The starting design, an antibody Fv, was modelled against the phosphohistidine phosphatase SixA from Kangiella, with its heavy chain along a helix and its light chain over the adjoining loops and strands.

Target: MKVWIMRHGDAPYIDGERQLSESGKQDVAQMSQRLADILKQQELELELMLASPYLRAQQTADIVEQELMNAKVRPFLREQEPLLRSESDPAMTASYVEALPQSTILLVSHMPLVANLLASWLPHQGRYFPTSAIAEIDFEGDKPNLSSFYEPQ

Starting design: VH: EVQLVQSGAEVKKPGESLKISCKGSGYTSTKSWIGWVRQMPGKGLEWMGVILIGFSFTRYSPSFQGQVTISADKSISTAYLQWSSLKASDTAMYYCARPERGTSRRRRRRTRSVWGKGTTVTVSS VL: QSVLTQPPSASGTPGQRVTISCSGSSSNTVLYFVYWYQQLPGTAPKLFIYRKNKRASGVPDRFSGSKSGTSASLAISGLRSEDEADYYCAATLSSPIMLVFGTGTKVTVL

A model of the two together, with the target as the first chain:
Amino acid sequence: MKVWIMRHGDAPYIDGERQLSESGKQDVAQMSQRLADILKQQELELELMLASPYLRAQQTADIVEQELMNAKVRPFLREQEPLLRSESDPAMTASYVEALPQSTILLVSHMPLVANLLASWLPHQGRYFPTSAIAEIDFEGDKPNLSSFYEPQ
Amino acid sequence: EVQLVQSGAEVKKPGESLKISCKGSGYTSTKSWIGWVRQMPGKGLEWMGVILIGFSFTRYSPSFQGQVTISADKSISTAYLQWSSLKASDTAMYYCARPERGTSRRRRRRTRSVWGKGTTVTVSS
Amino acid sequence: QSVLTQPPSASGTPGQRVTISCSGSSSNTVLYFVYWYQQLPGTAPKLFIYRKNKRASGVPDRFSGSKSGTSASLAISGLRSEDEADYYCAATLSSPIMLVFGTGTKVTVL
């Protein structure tokens, strides 16, 4: 099992609502192209993307889906997941994800939940996520392992 | 070994309440989904809903939302399916099942789905 | 609610190859995670194929699955009398956990 945890792109207030900025959209597109390369290099298909229902996370997920499609990644299931809201209980969200039948899962969420999910699987390794950052967690060994952490350039 | 043990057959009248059970044994953790599946006589299988036992967190199929109650008692690893007022159309076989999990200690071993033997519910006047 | 369509029956003589189709209610319905279950009379369904084409433990290699975007197929090569059962496909369509089941196919060995 592999899980990628992604924080939404840069999202200031625009017209009274938090939405992706133009630089946020560019960073998300860059990170999505990097994720496509990772999937190809590792010979993996993405089976599921779960994204917080908040607009900034859905806009992030829209760009990820489009960029993966443009890179010829096979279609995958996408769902809104309320347990990925920033205020969600990390222990419940971690247990929910671990119980899923899919083996390659992308989570699009917010600080602080993304850091707390990482800490839930990897004690003492919780860390700050810049916007659009992606943590890659490998569950193939005896314990979860943070194999990579990617940030936009 | 993981097993799901279901409660015995039920014969009821319309309007009566009913609560049937599904108890996990062996490697059944509080971090597992348990689901309920209906099979009407001579018909196919229908996924009713799922529960994450450790958190009593429930998701329903749209056609079953508000029609049944799924609950759990994590202290005895038991999930429940409950009707407040049975209808003749509730006559069916009811299975509990643990879905397949993507998480594995090793790639060579996959966590497999497990099904209970079923509970027959008969509702007739 | 969405259903997956299967032929109601299929038959063959011992040793023949039988195939069972499974498709969504529309030609553009994408099937995610395809499963196949065997159900013997009076018993719970048993998982035979998962993730479109992988056999569950203890399932004979004469059972194989395949998937093409919007449809899936179960093949039984070298048909045997013990293969007489109901077969159900299932797929994730819009839920990561809850499956949508097919209408079922009764396989008869002549």

Numbering is sequential along each chain; antibody residues are marked heavy or light, and unmarked residues are the target's. Heavy Trp33, Leu52, Phe55 and Phe57 covered the helix from Ala91 to Ala99. Light Pro96 lay against Leu48 and Leu100, and light Arg51 paired with Glu47. All structures and binding outcomes here were computed, and none was measured.

Design 1 changed heavy lysine 31 to asparagine, heavy glutamate 100 to phenylalanine and light tyrosine 35 to leucine. Computed binding went down. Heavy Asn31 hydrogen-bonded to the Ser95 backbone and heavy Phe100 met Pro101, but light Leu35 made no lasting contact. Losses elsewhere, including the backbone bond from heavy Gly102 to Leu100, may have outweighed the gains.

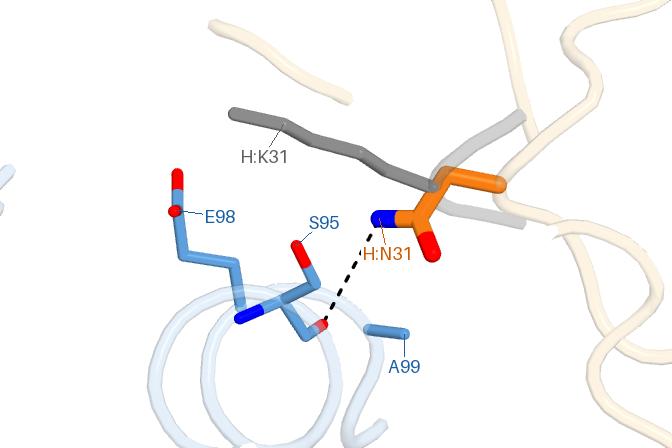
Heavy lysine 31 (old side chain, gray) to asparagine (new, orange), with target Ser95, Glu98 and Ala99 in blue. The close-ups each come from a single predicted structure, whose polar contacts are dashed; some don't hold up in repeat predictions, and the text doesn't count them.

Design 2, with heavy threonine 103 to arginine and light phenylalanine 33 to leucine, was predicted to bind more tightly and became the parent sequence. The smaller leucine left Glu47 but stayed on Pro101 and Gln102, while the arginine gave up threonine's bond to the Glu98 backbone. A new hydrogen bond from heavy Trp33 to the Ala99 backbone possibly compensated.

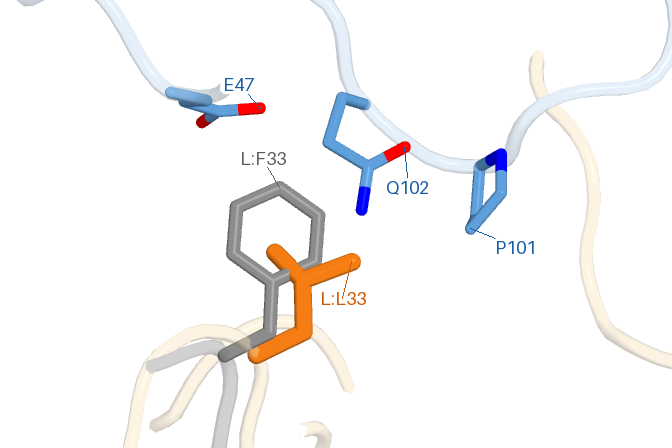
Light phenylalanine 33 to leucine, beside Glu47, Pro101 and Gln102.

In design 3, heavy phenylalanine 57 to glutamine and light leucine 93 to methionine left computed binding about the same. The polar glutamine retained Met92 but lost the ring's contacts with Leu83 and Tyr96, which thus seemed dispensable. Light residue 93 still grazed Leu77.

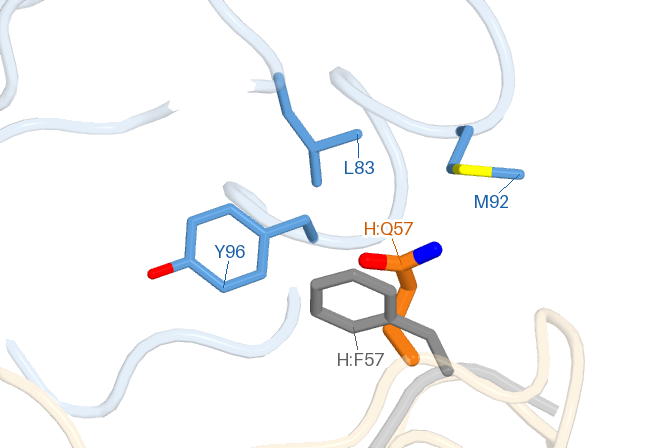
Heavy phenylalanine 57 to glutamine, with Leu83, Met92 and Tyr96.

Design 4 combined heavy arginine 106 to valine, light leucine 33 to methionine and light serine 95 to threonine. Computed binding went down sharply. The valine reached Phe139 and the threonine remained peripheral, while the flexible methionine held Pro101 but lost Gln102. That loss only partly explained so large a drop.

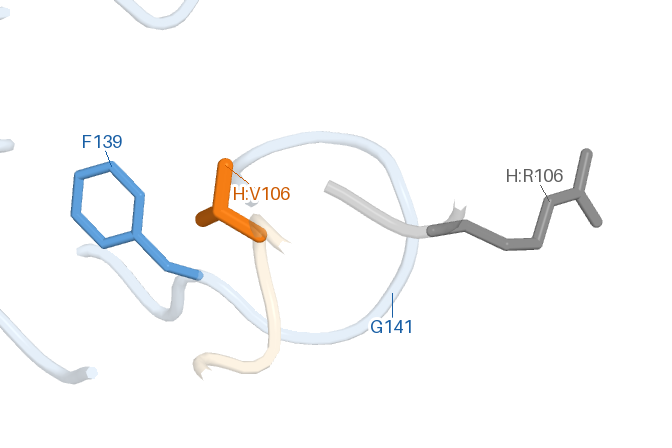
Heavy arginine 106 to valine near Phe139 and Gly141, with the old binder superimposed on the new pose.

With light leucine 33 to isoleucine and light arginine 51 to lysine, design 5 was predicted to bind more weakly. Both replacements kept their partners, although heavy Trp33 lost its bond to Ala99. Isoleucine's branching or lysine's smaller charged group may have fitted less well.

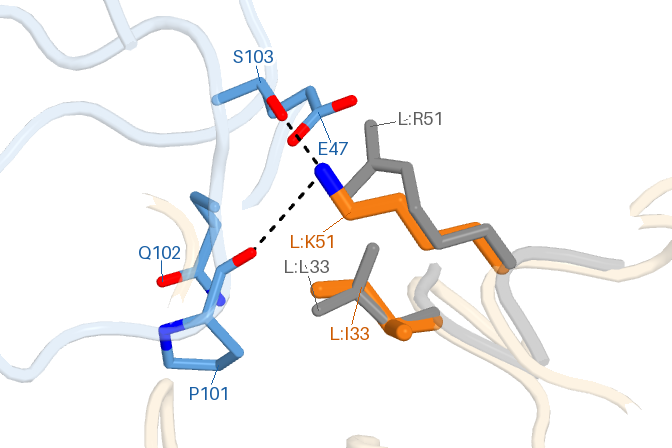
Light arginine 51 to lysine and light leucine 33 to isoleucine, with Glu47 and Pro101 to Ser103.

Design 6 carried heavy arginine 106 to valine, light tyrosine 32 to isoleucine and light serine 94 to tyrosine. Computed binding hardly moved. Light Ile32 kept Phe76 and exchanged Leu77 for Glu47, while light Tyr94 only brushed Glu79. The valine had no stable partner, and its tolerance here suggested that it alone had not caused the drop in design 4.

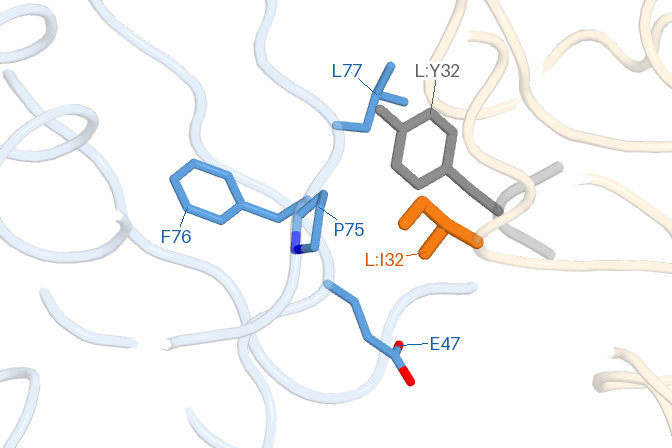
Light tyrosine 32 to isoleucine, with Glu47, Phe76 and Leu77.

Design 7, with heavy lysine 31 to valine and light arginine 51 to isoleucine, was predicted to bind far more weakly. The lysine had formed a salt bridge with Glu98, and the arginine had paired with Glu47 while hydrogen-bonding to Ser103 and the Pro101 backbone. Hydrocarbon side chains could supply none of these interactions.

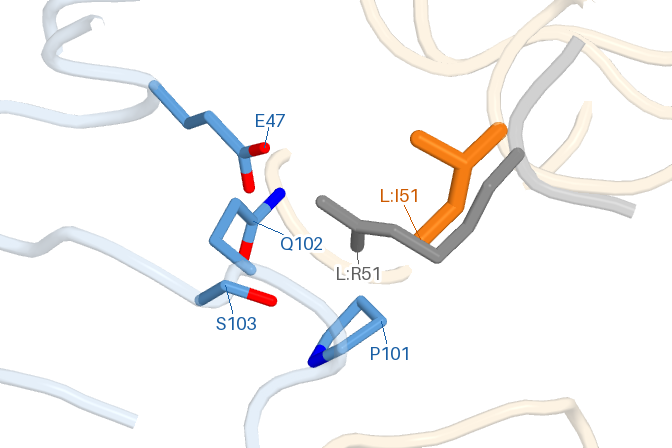
Light arginine 51 to isoleucine, with Glu47, Pro101 and Ser103.

In design 8, heavy phenylalanine 57 to valine and heavy arginine 101 to methionine left computed binding essentially unchanged. The short valine lost all the ring's packing, while the methionine kept Ala99 and added Leu100. Again the ring appeared unnecessary, though compensation was possible.

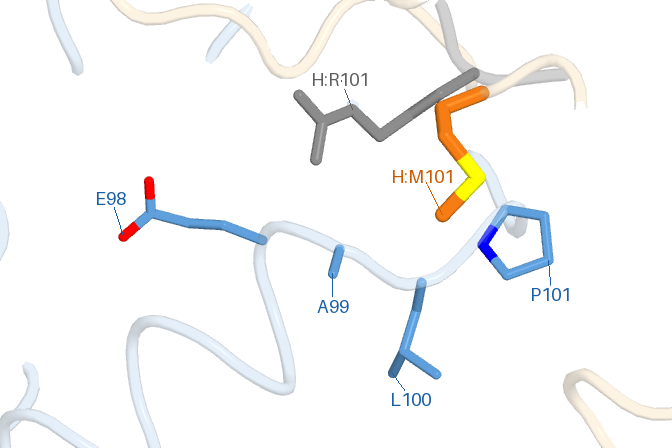
Heavy arginine 101 to methionine, beside Glu98 to Pro101.

Design 9 changed light leucine 93 to tyrosine and light serine 95 to tryptophan, and computed binding went down. Both rings merely skimmed the Leu77 strand, as their predecessors had. Light Pro96 came off Leu100, so the bulk may have disturbed the loop, outweighing new backbone bonds from heavy Gly102.

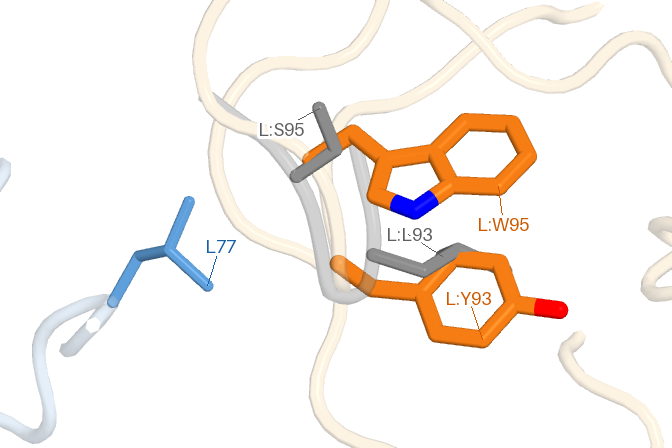
Light serine 95 to tryptophan and light leucine 93 to tyrosine, near Leu77.

Design 10 paired light arginine 51 to histidine with light serine 95 to tyrosine. It was predicted to bind much more weakly. Histidine, shorter and mostly neutral, lost the bonds to Glu47, Pro101 and Ser103, and the tyrosine gained nothing. A new salt bridge between light Lys52 and Glu45 was apparently no substitute.

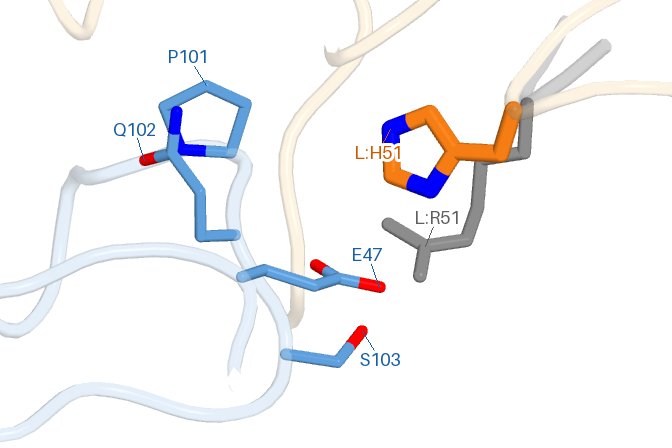
Light arginine 51 to histidine, with Glu47, Pro101 and Ser103.

In design 11, light leucine 33 to tyrosine and light serine 94 to histidine sent computed binding steeply down. The tyrosine hydrogen-bonded to Glu47 but left Pro101 and Gln102, while the histidine stayed marginal. As in design 4, losing leucine's fit against this loop was a plausible cause.

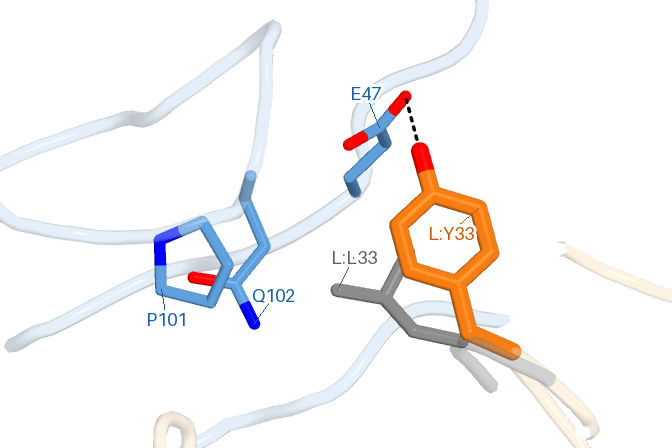
Light leucine 33 to tyrosine, with Glu47, Pro101 and Gln102.

Design 12 changed heavy arginine 106 to glutamine, light arginine 51 to histidine and light isoleucine 97 to glycine. Computed binding went far down. The histidine reached the Pro101 backbone but neither Glu47 nor Ser103, suggesting that the backbone bond alone was insufficient. The other replacements removed only glancing contacts.

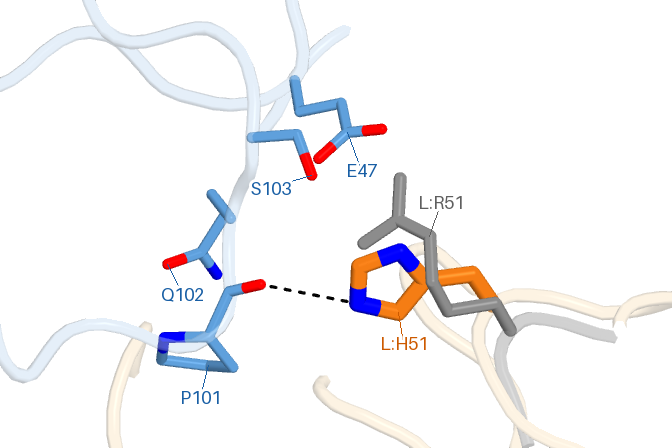
Light arginine 51 to histidine, beside Glu47 and Pro101 to Ser103.

With heavy arginine 105 to threonine and light isoleucine 97 to tyrosine, design 13 was predicted to bind more weakly. The tyrosine settled against Tyr96, and the threonine grazed Asp142 as arginine had. These contacts did not explain the decline, although a positive charge near that acid had gone.

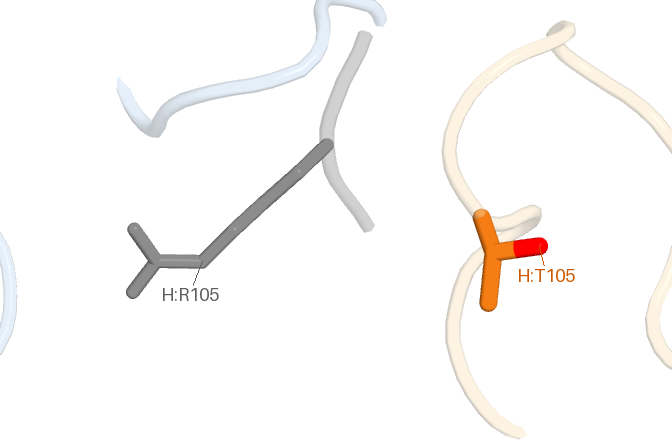
Heavy arginine 105 to threonine, with the old binder superimposed on the new pose and no target residue near enough to draw.

Design 14 changed heavy glycine 54 to lysine and light leucine 31 to asparagine. Computed binding went up, making this the parent sequence. Where leucine had found no partner, asparagine hydrogen-bonded to Glu45 and the Leu46 backbone, rested on Arg74 and made a main-chain bond with Pro75. Light Tyr32 left Phe76 and Leu77. Since heavy Lys54 made no lasting contact, the small amide's fit among these polar groups was the likelier, though unisolated, cause.

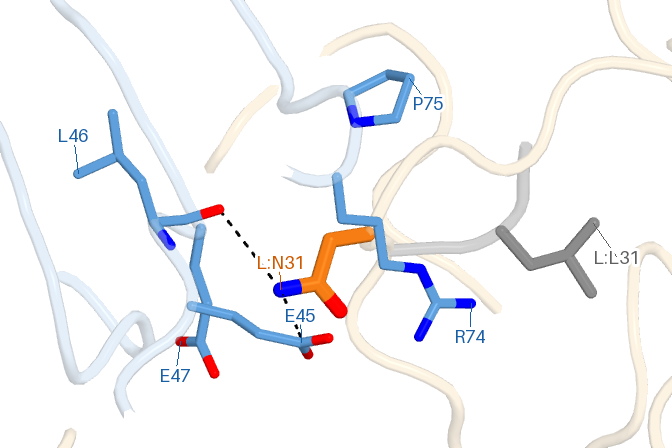
Light leucine 31 to asparagine near Glu45, Leu46, Arg74 and Pro75, with the old binder superimposed on the new pose.

Design 15, with heavy phenylalanine 57 to tyrosine and light proline 96 to leucine, was predicted to bind far more weakly. The tyrosine preserved packing against Leu83 and Met92. The leucine kept Leu48 and Leu100 but lost Leu77 and the backbone hydrogen bond to Gln102, so proline's rigid ring may have been holding the loop in position.

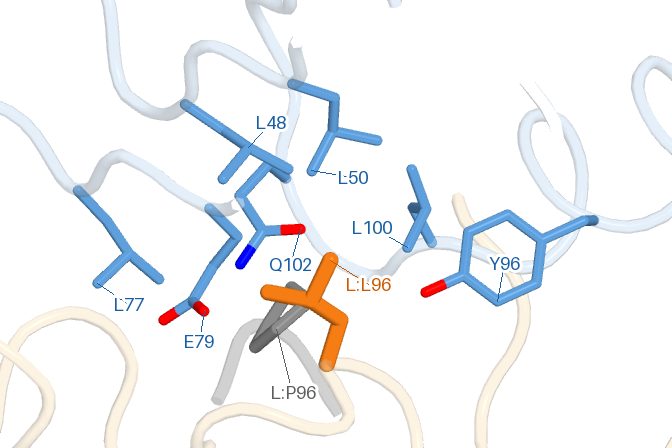
Light proline 96 to leucine, with Leu48, Leu77, Leu100 and Gln102.

Design 16 combined heavy tryptophan 33 to leucine, heavy arginine 101 to tyrosine and heavy arginine 105 to glycine. Computed binding went up, and all three entered the parent sequence. Direct contacts did not explain this: the leucine kept Ala99 but lost Tyr96, and the others touched only lightly. The interface may have resettled, as heavy Arg103 reached Met1, light Val30 moved onto Leu77 and light Arg51 regained its bond to the Pro101 backbone.

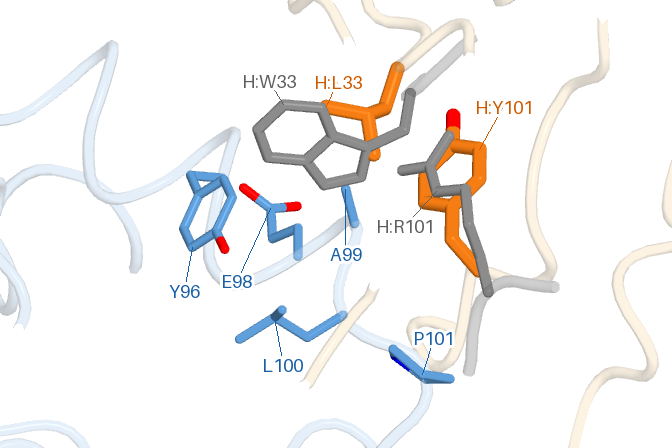
Heavy arginine 101 to tyrosine and heavy tryptophan 33 to leucine, with Tyr96, Glu98 and Ala99.

In design 17, light tyrosine 35 to arginine and light isoleucine 97 to phenylalanine brought computed binding down greatly. The arginine only brushed Pro101, and the phenylalanine added Tyr96 to its Leu100 contact. However, light Val30 left Phe76 and Leu77, and light Asn31 lost Glu45, suggesting that their loop had been displaced.

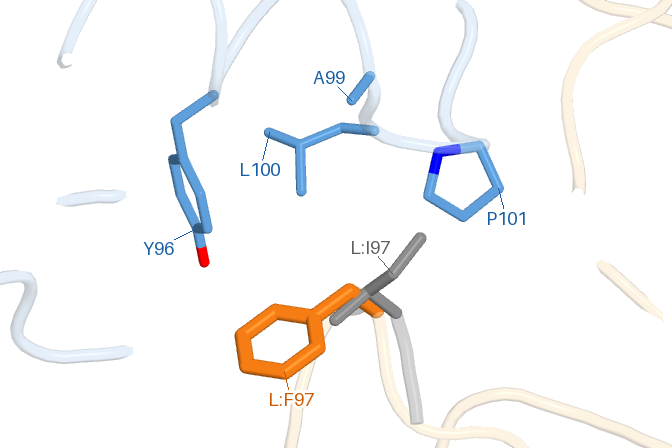
Light isoleucine 97 to phenylalanine, with Tyr96, Leu100 and Pro101.

Design 16 was the best overall and was predicted to bind far more tightly than the start. It carried heavy Leu33, Lys54, Tyr101, Arg103 and Gly105, with light Asn31 and Leu33.

Final design: VH: EVQLVQSGAEVKKPGESLKISCKGSGYTSTKSLIGWVRQMPGKGLEWMGVILIKFSFTRYSPSFQGQVTISADKSISTAYLQWSSLKASDTAMYYCARPEYGRSGRRRRRTRSVWGKGTTVTVSS VL: QSVLTQPPSASGTPGQRVTISCSGSSSNTVNYLVYWYQQLPGTAPKLFIYRKNKRASGVPDRFSGSKSGTSASLAISGLRSEDEADYYCAATLSSPIMLVFGTGTKVTVL

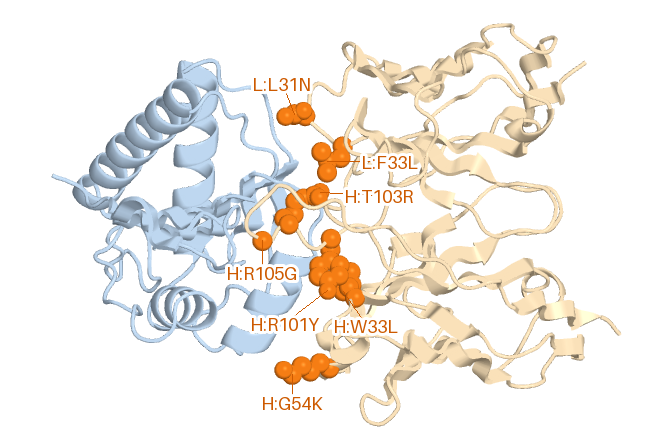
The final complex, with the target pale blue, the binder pale orange and the replaced side chains as orange spheres.

The predictions favored an interface carried by the light chain, although no replacement was tested alone. They preferred the long, charged light Arg51 for Glu47, Pro101 and Ser103; the small, polar light Asn31 for Glu45, Arg74 and Pro75; the aliphatic light Leu33 for Pro101 and Gln102; and the rigid light Pro96 for Leu48, Leu77 and Leu100. Hydrophobic heavy-chain residues covered the helix, where rings at heavy 33 and 57 seemed optional. The predictions argued against replacing light Arg51, Leu33 or Pro96, and against aromatic bulk at light 95 or 97, even where it added a contact.